A binder for Immunity protein 7 of a polymorphic toxin system, from Oryzihumus leptocrescens, faces a chemically mixed surface. Across the site's strands and loops, acidic and basic side chains lie among aromatic and aliphatic ones. The problem is to cover the nonpolar groups without cutting the charged ones off from water and leaving them unpaired.

Target sequence: MPAGGHPDPTAYRAVEGRLRAATDRGAVLDDPSDTELLGLLEDIDAGEGSCLIVERLDDRSGQTYVQVLRTEADPGWEVEHRAGSPERHFHTVVGDIESAHHLVAGWALDRPDWLGSVPWTRVEFNP

Starting antibody Fv: VH: EVKLVESGPELKKPGETVKISCKASGFYFGITYINWVKQAPGKGLKWMGWINADTGVTTYADDFKGRFAFSLETSASTAYLQINNLKNEDTATYFCARALQIQSALDYWGQGTTLTVSS VL: DIVMTQAPATLSVTPGDRVSLSCRASQSVGNALYWYQQKSHESPRLLLKYISLLQSGIPSRFSGSGSGSDFTLTINSVEPEDVGMYYCQNVSTTTMTFGGGTKLEIK

Here is the predicted structure of the unmutated complex.
Amino acid sequence: MPAGGHPDPTAYRAVEGRLRAATDRGAVLDDPSDTELLGLLEDIDAGEGSCLIVERLDDRSGQTYVQVLRTEADPGWEVEHRAGSPERHFHTVVGDIESAHHLVAGWALDRPDWLGSVPWTRVEFNP
Amino acid sequence: EVKLVESGPELKKPGETVKISCKASGFYFGITYINWVKQAPGKGLKWMGWINADTGVTTYADDFKGRFAFSLETSASTAYLQINNLKNEDTATYFCARALQIQSALDYWGQGTTLTVSS
Amino acid sequence: DIVMTQAPATLSVTPGDRVSLSCRASQSVGNALYWYQQKSHESPRLLLKYISLLQSGIPSRFSGSGSGSDFTLTINSVEPEDVGMYYCQNVSTTTMTFGGGTKLEIK
């Protein structure tokens, strides 16, 4: 079931398909909130794993997701998103958890400004 | 700590079967693709394919279609490589390695299992 | 399948040297190329993603360049611990082929 609720009387918030967030330490959250996504990234920043993947489950191919990887390098966060197929795979690196969270939460909650907030590089996968 | 621990060395004769295990710990097994990589003595790395640790779907490189099978025991966070009808040319070290997605980098590797096939 | 050719097969250098290892693809792989290091008797270790993205724990003396079908791994000032094999990997296709490797050794 999609999450219910409309945030205000003037907005029609589209109910996105079901989401699943998973970390490499085994945390799994369905339909994560903004705050829950931040919490997962904070756990990773504190050394509890290194990777968060959020996928849209209505895409049964598994090809619609955002992935965040914490690295020790500076800058320290790799963010990748795939928009339905390998040909639409994009990568960026950001320097802080706030930027990583902005991208992940923006993608997950379908916000208008995450995509344009950083320079994305298309990864040239040729299936 | 992310770890992939492979089973110990194998000594086999031609025509036999071997099953090499790769036990994952320190990460959620189902988030990953387990790749297998062959390295013959004194030779380079040869990608064999992968298995999706969630679904069990496999892909094999052309040279490894037939006698080679990937499988899972998900309750044990373990991937397997089985090689049937062993040949002398199968003598190699076999690595398992983790990728987070199809075509992603192999970011963590097992220690390798040395297989010797000789008469 | 895309053939990845690495040259030279063996490179003997003095500590402190700047060295370049070549990786060439039989057809374009775009930016979908990874580099690995394998020290003697060890498992491979990921060095670089997407031609040039340095991975955690890898010294900054390692860098990658190139595009399309011609790629270079550069070690700006070789250290004794850099001895080993270096492999490129094409990941632009679902058949993900490694190059034949370059052995780096110290004179």

Every structure and outcome described here comes from computation, not from measurement. Residues are numbered sequentially along each chain, not by an antibody scheme. Binder residues are marked heavy or light, and all others belong to the target. Each round is compared with the parent, the best design up to that point.

## Round 1

What does heavy G26P/light N31G do to the starting design?

Prediction: The pair is predicted to be harmless but brings no clear gain, so the parent stays. In CDR-L1, light Asn31 hydrogen-bonds to the target backbone at Arg122 and Glu124, whereas glycine makes only a backbone hydrogen bond with Glu124. Heavy Pro26, like the glycine it replaces, merely grazes the target. Elsewhere, heavy Gln103 gains a hydrogen bond to Arg82 while light Ser92 loses one to Asn126, so gains and losses may cancel.

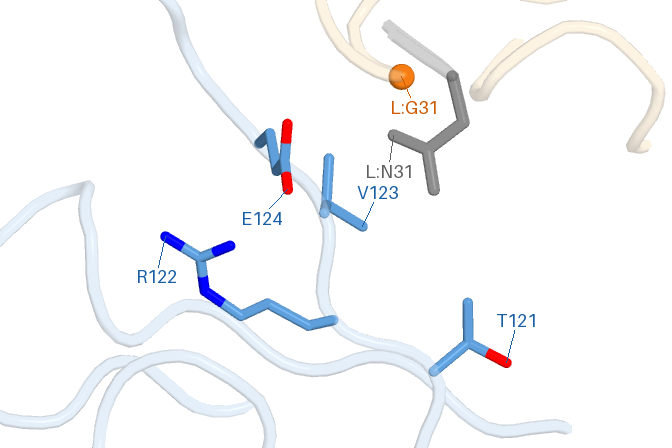
Light N31G is shown with target Thr121 to Glu124, with the old side chain in gray, the new in orange and the target's residues in blue. In every panel, a dashed line is a polar contact in that particular model; the discussion ignores those that don't recur across predictions.

## Round 2

How does heavy L100T/light Y50F fare?

Prediction: Predicted affinity is lower, and neither mutation is kept. In CDR-L2, light Tyr50 lies against target Glu80, His91 and Val123 and hydrogen-bonds to Glu80. Phenylalanine preserves the packing but has no hydroxyl for that bond. Heavy Thr100, in CDR-H3, retains leucine's contact with Cys51 and adds a hydrogen bond to Gln67, which leaves the missing hydroxyl as the likelier cause.

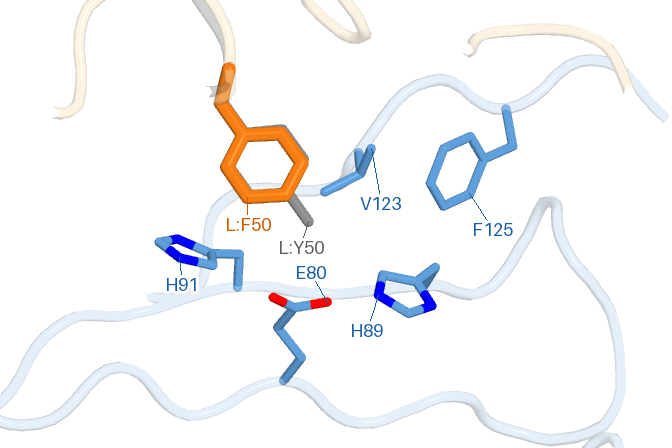
Light Y50F appears with target Glu80, His89, His91, Val123 and Phe125.

## Round 3

What follows from heavy I31V/light K49R?

Prediction: Predicted affinity decreases sharply, and the parent stands. In the parent, heavy Ile31 of CDR-H1 rests on target Ala22, Thr23 and Ile53, while light Lys49, a framework residue, forms a salt bridge with Glu78. Both mutations are chemically conservative, yet the variant cannot be placed reliably on the target, so contacts cannot explain the loss.

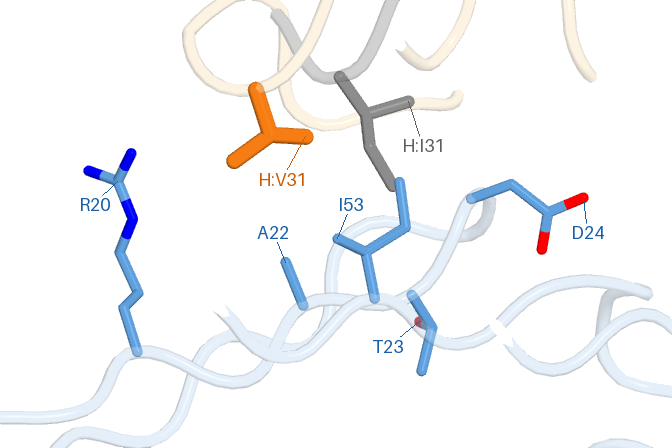
Heavy I31V is drawn with target Arg20, Ala22, Thr23, Asp24 and Ile53.

## Round 4

What is the effect of heavy F27D/light A32F?

Prediction: The predicted effect is strongly negative, and both are dropped. The parent sets heavy Phe27 against target Asp24, and light Ala32 against Phe125. An aspartate might repel Asp24, and a new ring might crowd Phe125, but both ideas are conjecture because no dependable binding geometry emerges.

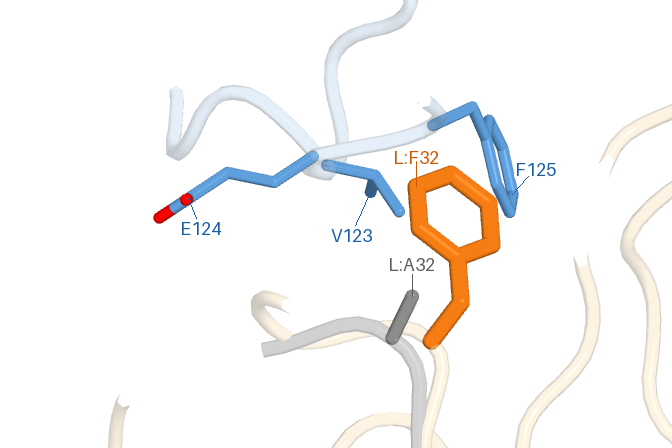
Light A32F, laid onto the parent's pose, is shown with target Val123, Glu124 and Phe125.

## Round 5

How does heavy N52R/light A32V compare with the parent?

Prediction: Predicted affinity is higher, and this design becomes the parent. Heavy Asn52, in CDR-H2, has no lasting contact with the target, but the longer, positively charged arginine reaches Glu55 to form a salt bridge. Light Val32 stays against Phe125 and offers it more nonpolar surface than alanine does. Light Val91 also meets that ring, and heavy Gln103 hydrogen-bonds to Arg82, although light Ser92 loses its backbone bond with Asn126. Either mutation, or both, could account for the gain.

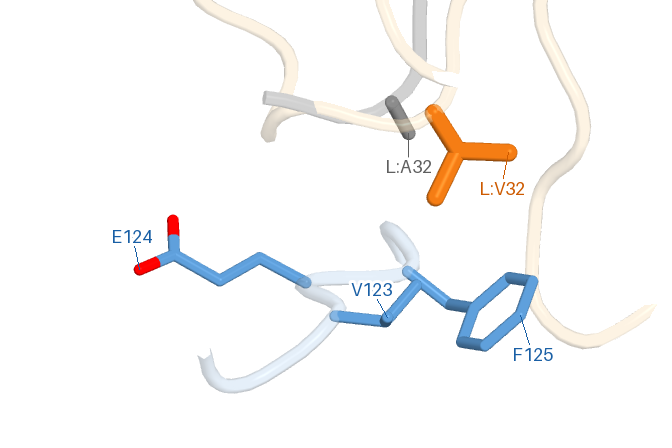
Light A32V appears beside target Val123, Glu124 and Phe125.

## Round 6

What happens with heavy D54N/light Y50W?

Prediction: This pair is predicted to diminish binding and is set aside. Light Trp50 covers the same target residues as tyrosine but makes no hydrogen bond to Glu80, suggesting that a larger ring cannot make up for the hydroxyl. Heavy Asn54 only brushes Glu55, and light Val91 loses its packing against Phe125.

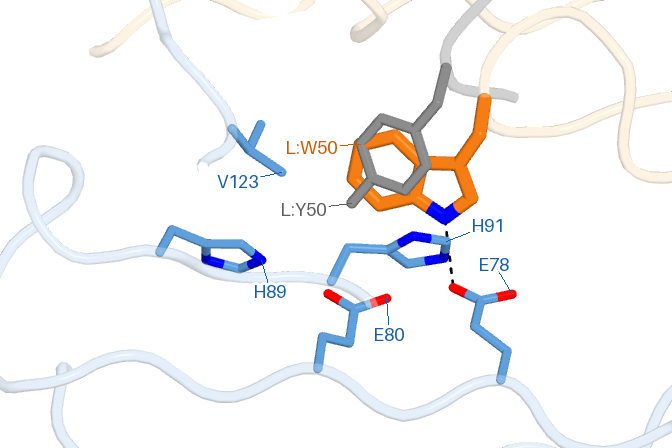
Light Y50W is shown among target Glu78, Glu80, His89, His91 and Val123.

## Round 7

How does the design respond to light Y50K/S92A?

Prediction: Predicted affinity decreases, leaving the parent in place. Light Lys50 forms salt bridges with target Glu78 and Glu80 and still touches His91, but it gives up the packing against Glu80 and Val123. In CDR-L3, light Ala92 has looser contact with Asn126 than serine has. Charged groups pay a price for shedding water, so the new bridges may not repay the loss of the ring.

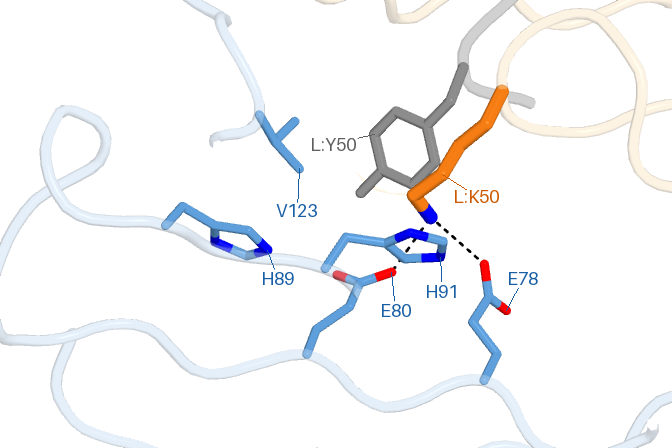
Light Y50K is drawn with target Glu78, Glu80, His89, His91 and Val123.

## Round 8

What comes of light N31G/Y50I?

Prediction: The combination is predicted to be harmful and is not carried forward. Light Ile50 scarcely reaches target Glu80 and His91, and its side chain cannot hydrogen-bond. Light Gly31 again bonds only to the backbone of Glu124. Since light N31G is tolerated in round 1, albeit with another partner and parent, suspicion falls mainly on the loss of tyrosine.

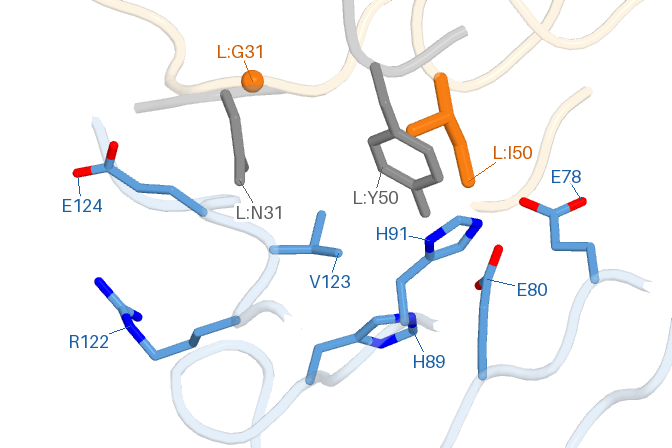
Light N31G/Y50I appears with target residues including Glu80, His91, Arg122 and Glu124.

## Round 9

Where does heavy R52K/light Y50D stand relative to the parent?

Prediction: Its predicted affinity is lower, so the parent is retained. Heavy Lys52 preserves the salt bridge with target Glu55. Light Asp50, however, trades tyrosine's packing and hydrogen bond for a negative charge near Glu78 and Glu80. Repulsion plausibly contributes, and in the same loop light Leu53 leaves Glu78 while light Ser56 loses its hydrogen bond to Glu72.

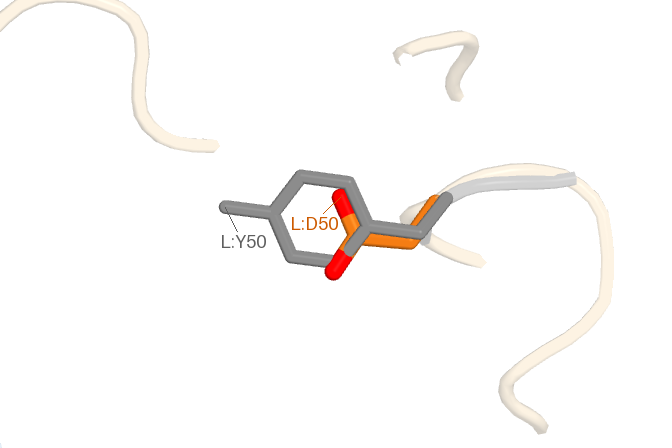
Light Y50D is shown with the parent laid onto the new pose, with no target residue near enough to draw.

## Round 10

What does heavy G30L/light V91I do?

Prediction: It is predicted to boost binding, and both mutations pass into the new parent. The contacts do not explain why. Heavy Leu30, like the glycine before it, makes no persistent contact, and light Ile91 only skims target Phe125 and Asn126, whereas valine packs against Phe125. Elsewhere, light Leu53 regains contact with Val93 and light Val29 parts from Asn126.

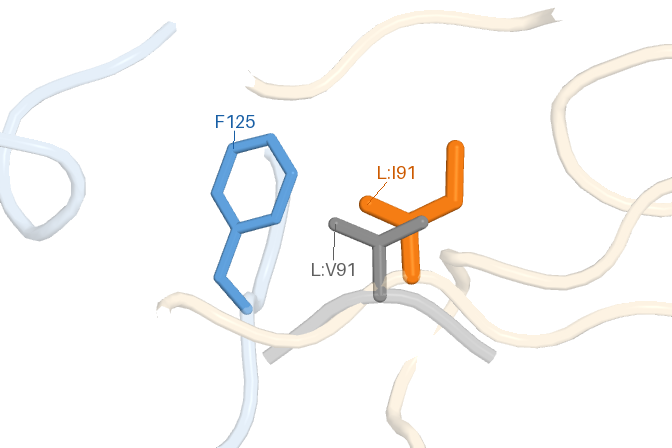
Light V91I is drawn beside target Phe125.

## Round 11

How does heavy L106F/light V32G turn out?

Prediction: Predicted affinity is much lower, and the pair is discarded. Light Val32 lies against target Glu124 and Phe125 in the parent, but glycine keeps just a faint contact with Glu124. Nearby, light Ser92 and light Thr93 lose their packing against Asn126 and Pro86, respectively. Removing the valine side chain is the more visible explanation. Heavy position 106 has no stable target contact in either form, though an indirect effect on CDR-H3 remains possible.

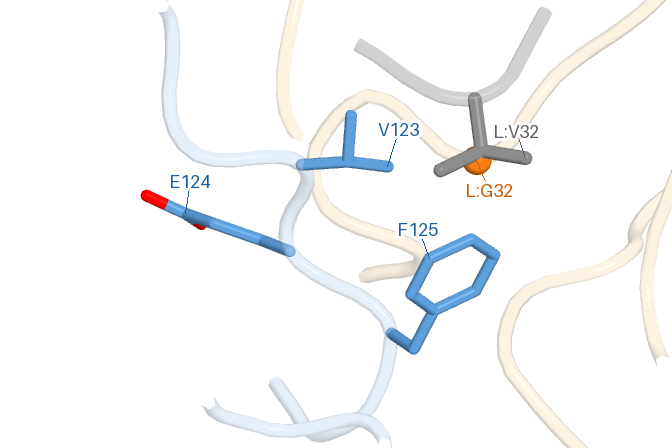
Light V32G appears with target Val123, Glu124 and Phe125.

## Round 12

What results from heavy Y28H/I31W?

Prediction: The predicted effect is negative, so the parent is unchanged. Heavy Tyr28 spans target Asp24, Gly26 and Val28 and shares a backbone hydrogen bond with Asp24. The smaller, more polar histidine retains only the Gly26 contact. Heavy Trp31 meets Arg20 and Ala22 in place of isoleucine's current partners, Asp24 and Ile53. Either mutation could be shifting CDR-H1 away from Asp24.

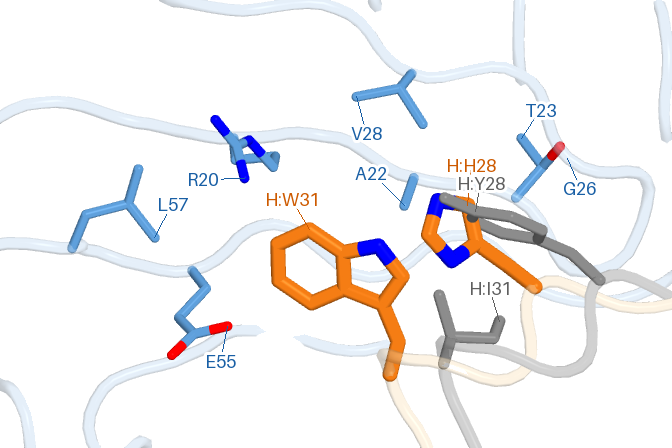
Heavy Y28H/I31W is shown with target residues including Arg20, Ala22, Gly26 and Val28.

## Round 13

What is the outcome of heavy I31N/light S56V?

Prediction: These mutations are predicted to diminish binding, and neither is adopted. Polar heavy Asn31 loses isoleucine's packing against target Asp24 and Ile53, and heavy Tyr28 lets go of Asp24 and Gly26. Light Val56 touches Thr71 but lacks the hydroxyl that lets serine bond to the backbone of Glu72. Both sites lose interactions, so the cost may be shared.

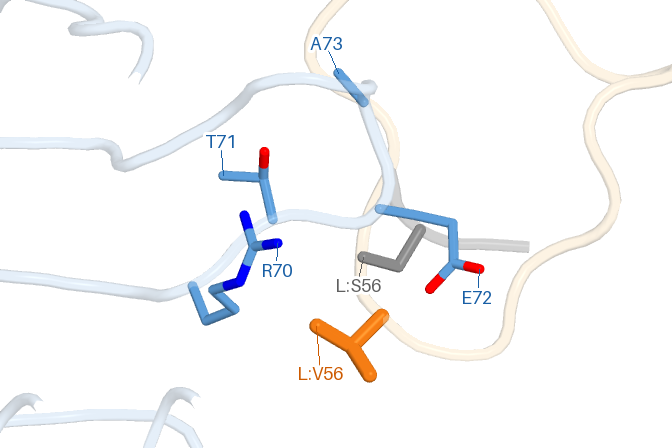
Light S56V is drawn with target Arg70, Thr71, Glu72 and Ala73.

## Round 14

How does light V32L/Y50L perform?

Prediction: Predicted affinity decreases steeply, and the parent remains. The variant has no trustworthy modelled complex, so only the old contacts offer clues. Leucine may fit poorly where light Val32 meets target Glu124 and Phe125, and it supplies neither the flat ring of light Tyr50 nor its hydrogen bond to Glu80.

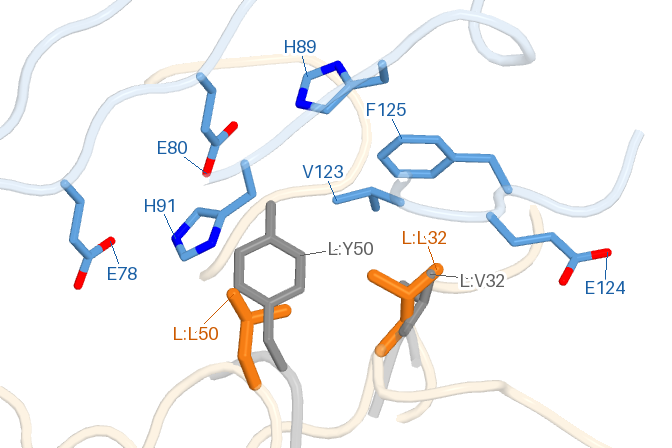
Light V32L/Y50L appears with target residues including Glu80, His91, Val123, Glu124 and Phe125.

## Round 15

What does light Y50R/I91L bring?

Prediction: The pair is predicted to be very harmful and is rejected. Light Arg50 forms a salt bridge with target Glu80 and touches His91, but loses Val123. Light Leu91, like isoleucine, only grazes Phe125, while light Asn31 loses its hydrogen bonds to the backbone of Arg122 and Glu124. As with lysine, complementary charge seems a poor substitute for tyrosine's fit, though light I91L may add to the loss.

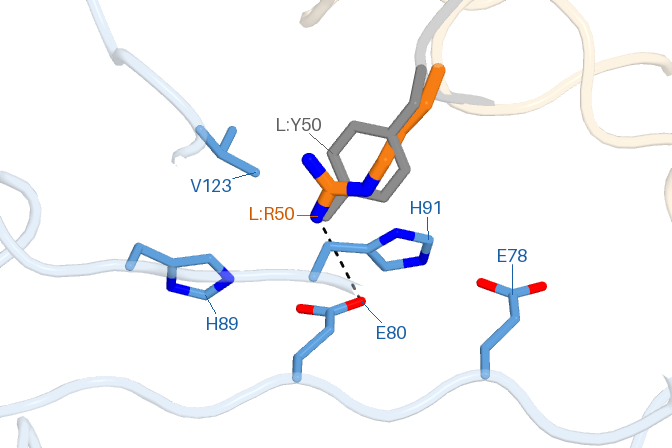
Light Y50R is shown among target Glu78, Glu80, His89, His91 and Val123.

## Round 16

What effect does heavy Y28F/D54A have?

Prediction: Predicted affinity increases, and both mutations are kept. Heavy Phe28 preserves tyrosine's packing and backbone bond with target Asp24, and adds contact with Tyr12, so the hydroxyl appears dispensable here. Heavy Asp54 only brushes Arg20, and alanine makes no lasting contact, though removing a negative charge might suit this acidic target. Heavy Leu100 also gains contact with Gln67, and light Thr93 with Phe125. The contributions of the two mutations cannot be separated.

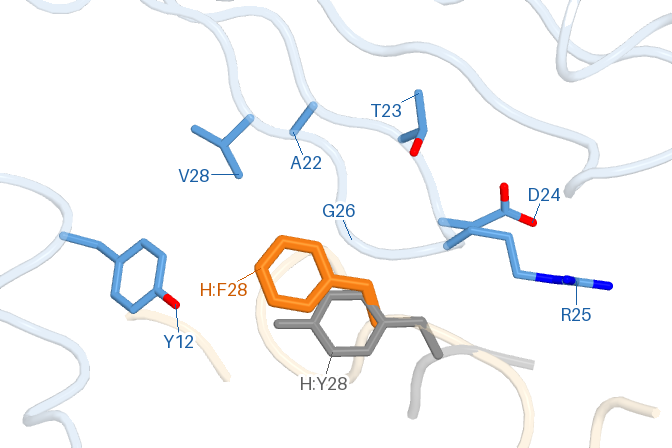
Heavy Y28F is drawn with target residues including Tyr12, Asp24, Gly26 and Val28.

## What the predictions favor

The round 16 design is the best overall, with much higher predicted affinity than the start. It carries heavy Y28F/G30L/N52R/D54A and light A32V/V91I.

Final sequence: VH: EVKLVESGPELKKPGETVKISCKASGFFFLITYINWVKQAPGKGLKWMGWIRAATGVTTYADDFKGRFAFSLETSASTAYLQINNLKNEDTATYFCARALQIQSALDYWGQGTTLTVSS VL: DIVMTQAPATLSVTPGDRVSLSCRASQSVGNVLYWYQQKSHESPRLLLKYISLLQSGIPSRFSGSGSGSDFTLTINSVEPEDVGMYYCQNISTTTMTFGGGTKLEIK

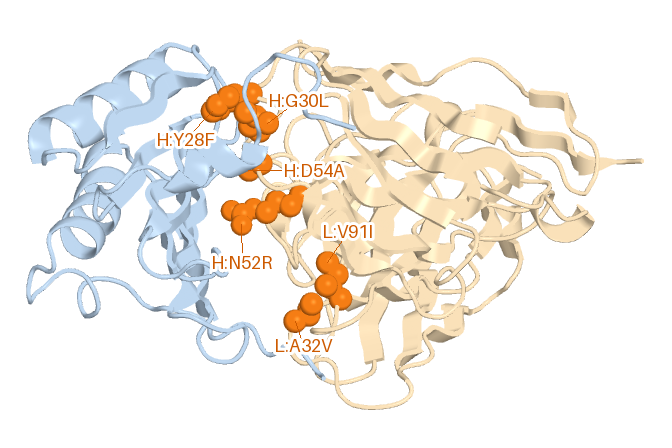
The whole final complex is shown with the target in pale blue, the binder in pale orange and side chains that differ from the start as orange spheres.

Because the mutations come in pairs, preferences at single positions are inferences. The most consistent is for tyrosine at light 50, combining a ring against target His91 and Val123 with a hydrogen bond to Glu80. Every design that replaces it has lower predicted affinity, whether the substitute is aromatic, aliphatic or charged. At light 32, the predictions favor a small nonpolar side chain against Phe125, with valine in the best design and alanine also workable.

On the heavy chain, they favor a phenyl ring at position 28 beside target Tyr12 and the Asp24 loop, isoleucine at heavy 31, and a positive charge at heavy 52 that reaches Glu55. Heavy Leu30, heavy Ala54 and light Ile91 accompany gains without a clear contact role.

Supporting these positions, heavy Leu100, heavy Gln101 and heavy Gln103 supply packing and hydrogen bonds across target Cys51, Tyr65, Gln67, Arg82 and Phe125. Light Lys49 pairs with Glu78, while light Ser56 and light Thr93 bond to the backbone at Glu72 and Asn126, respectively.

The predictions argue against glycine or bulky residues at light 32, against shrinking, enlarging or adding polarity to heavy Ile31, and against negative charge near target Glu78 and Glu80. Nor do they favor giving up light Tyr50 to gain a salt bridge with those glutamates.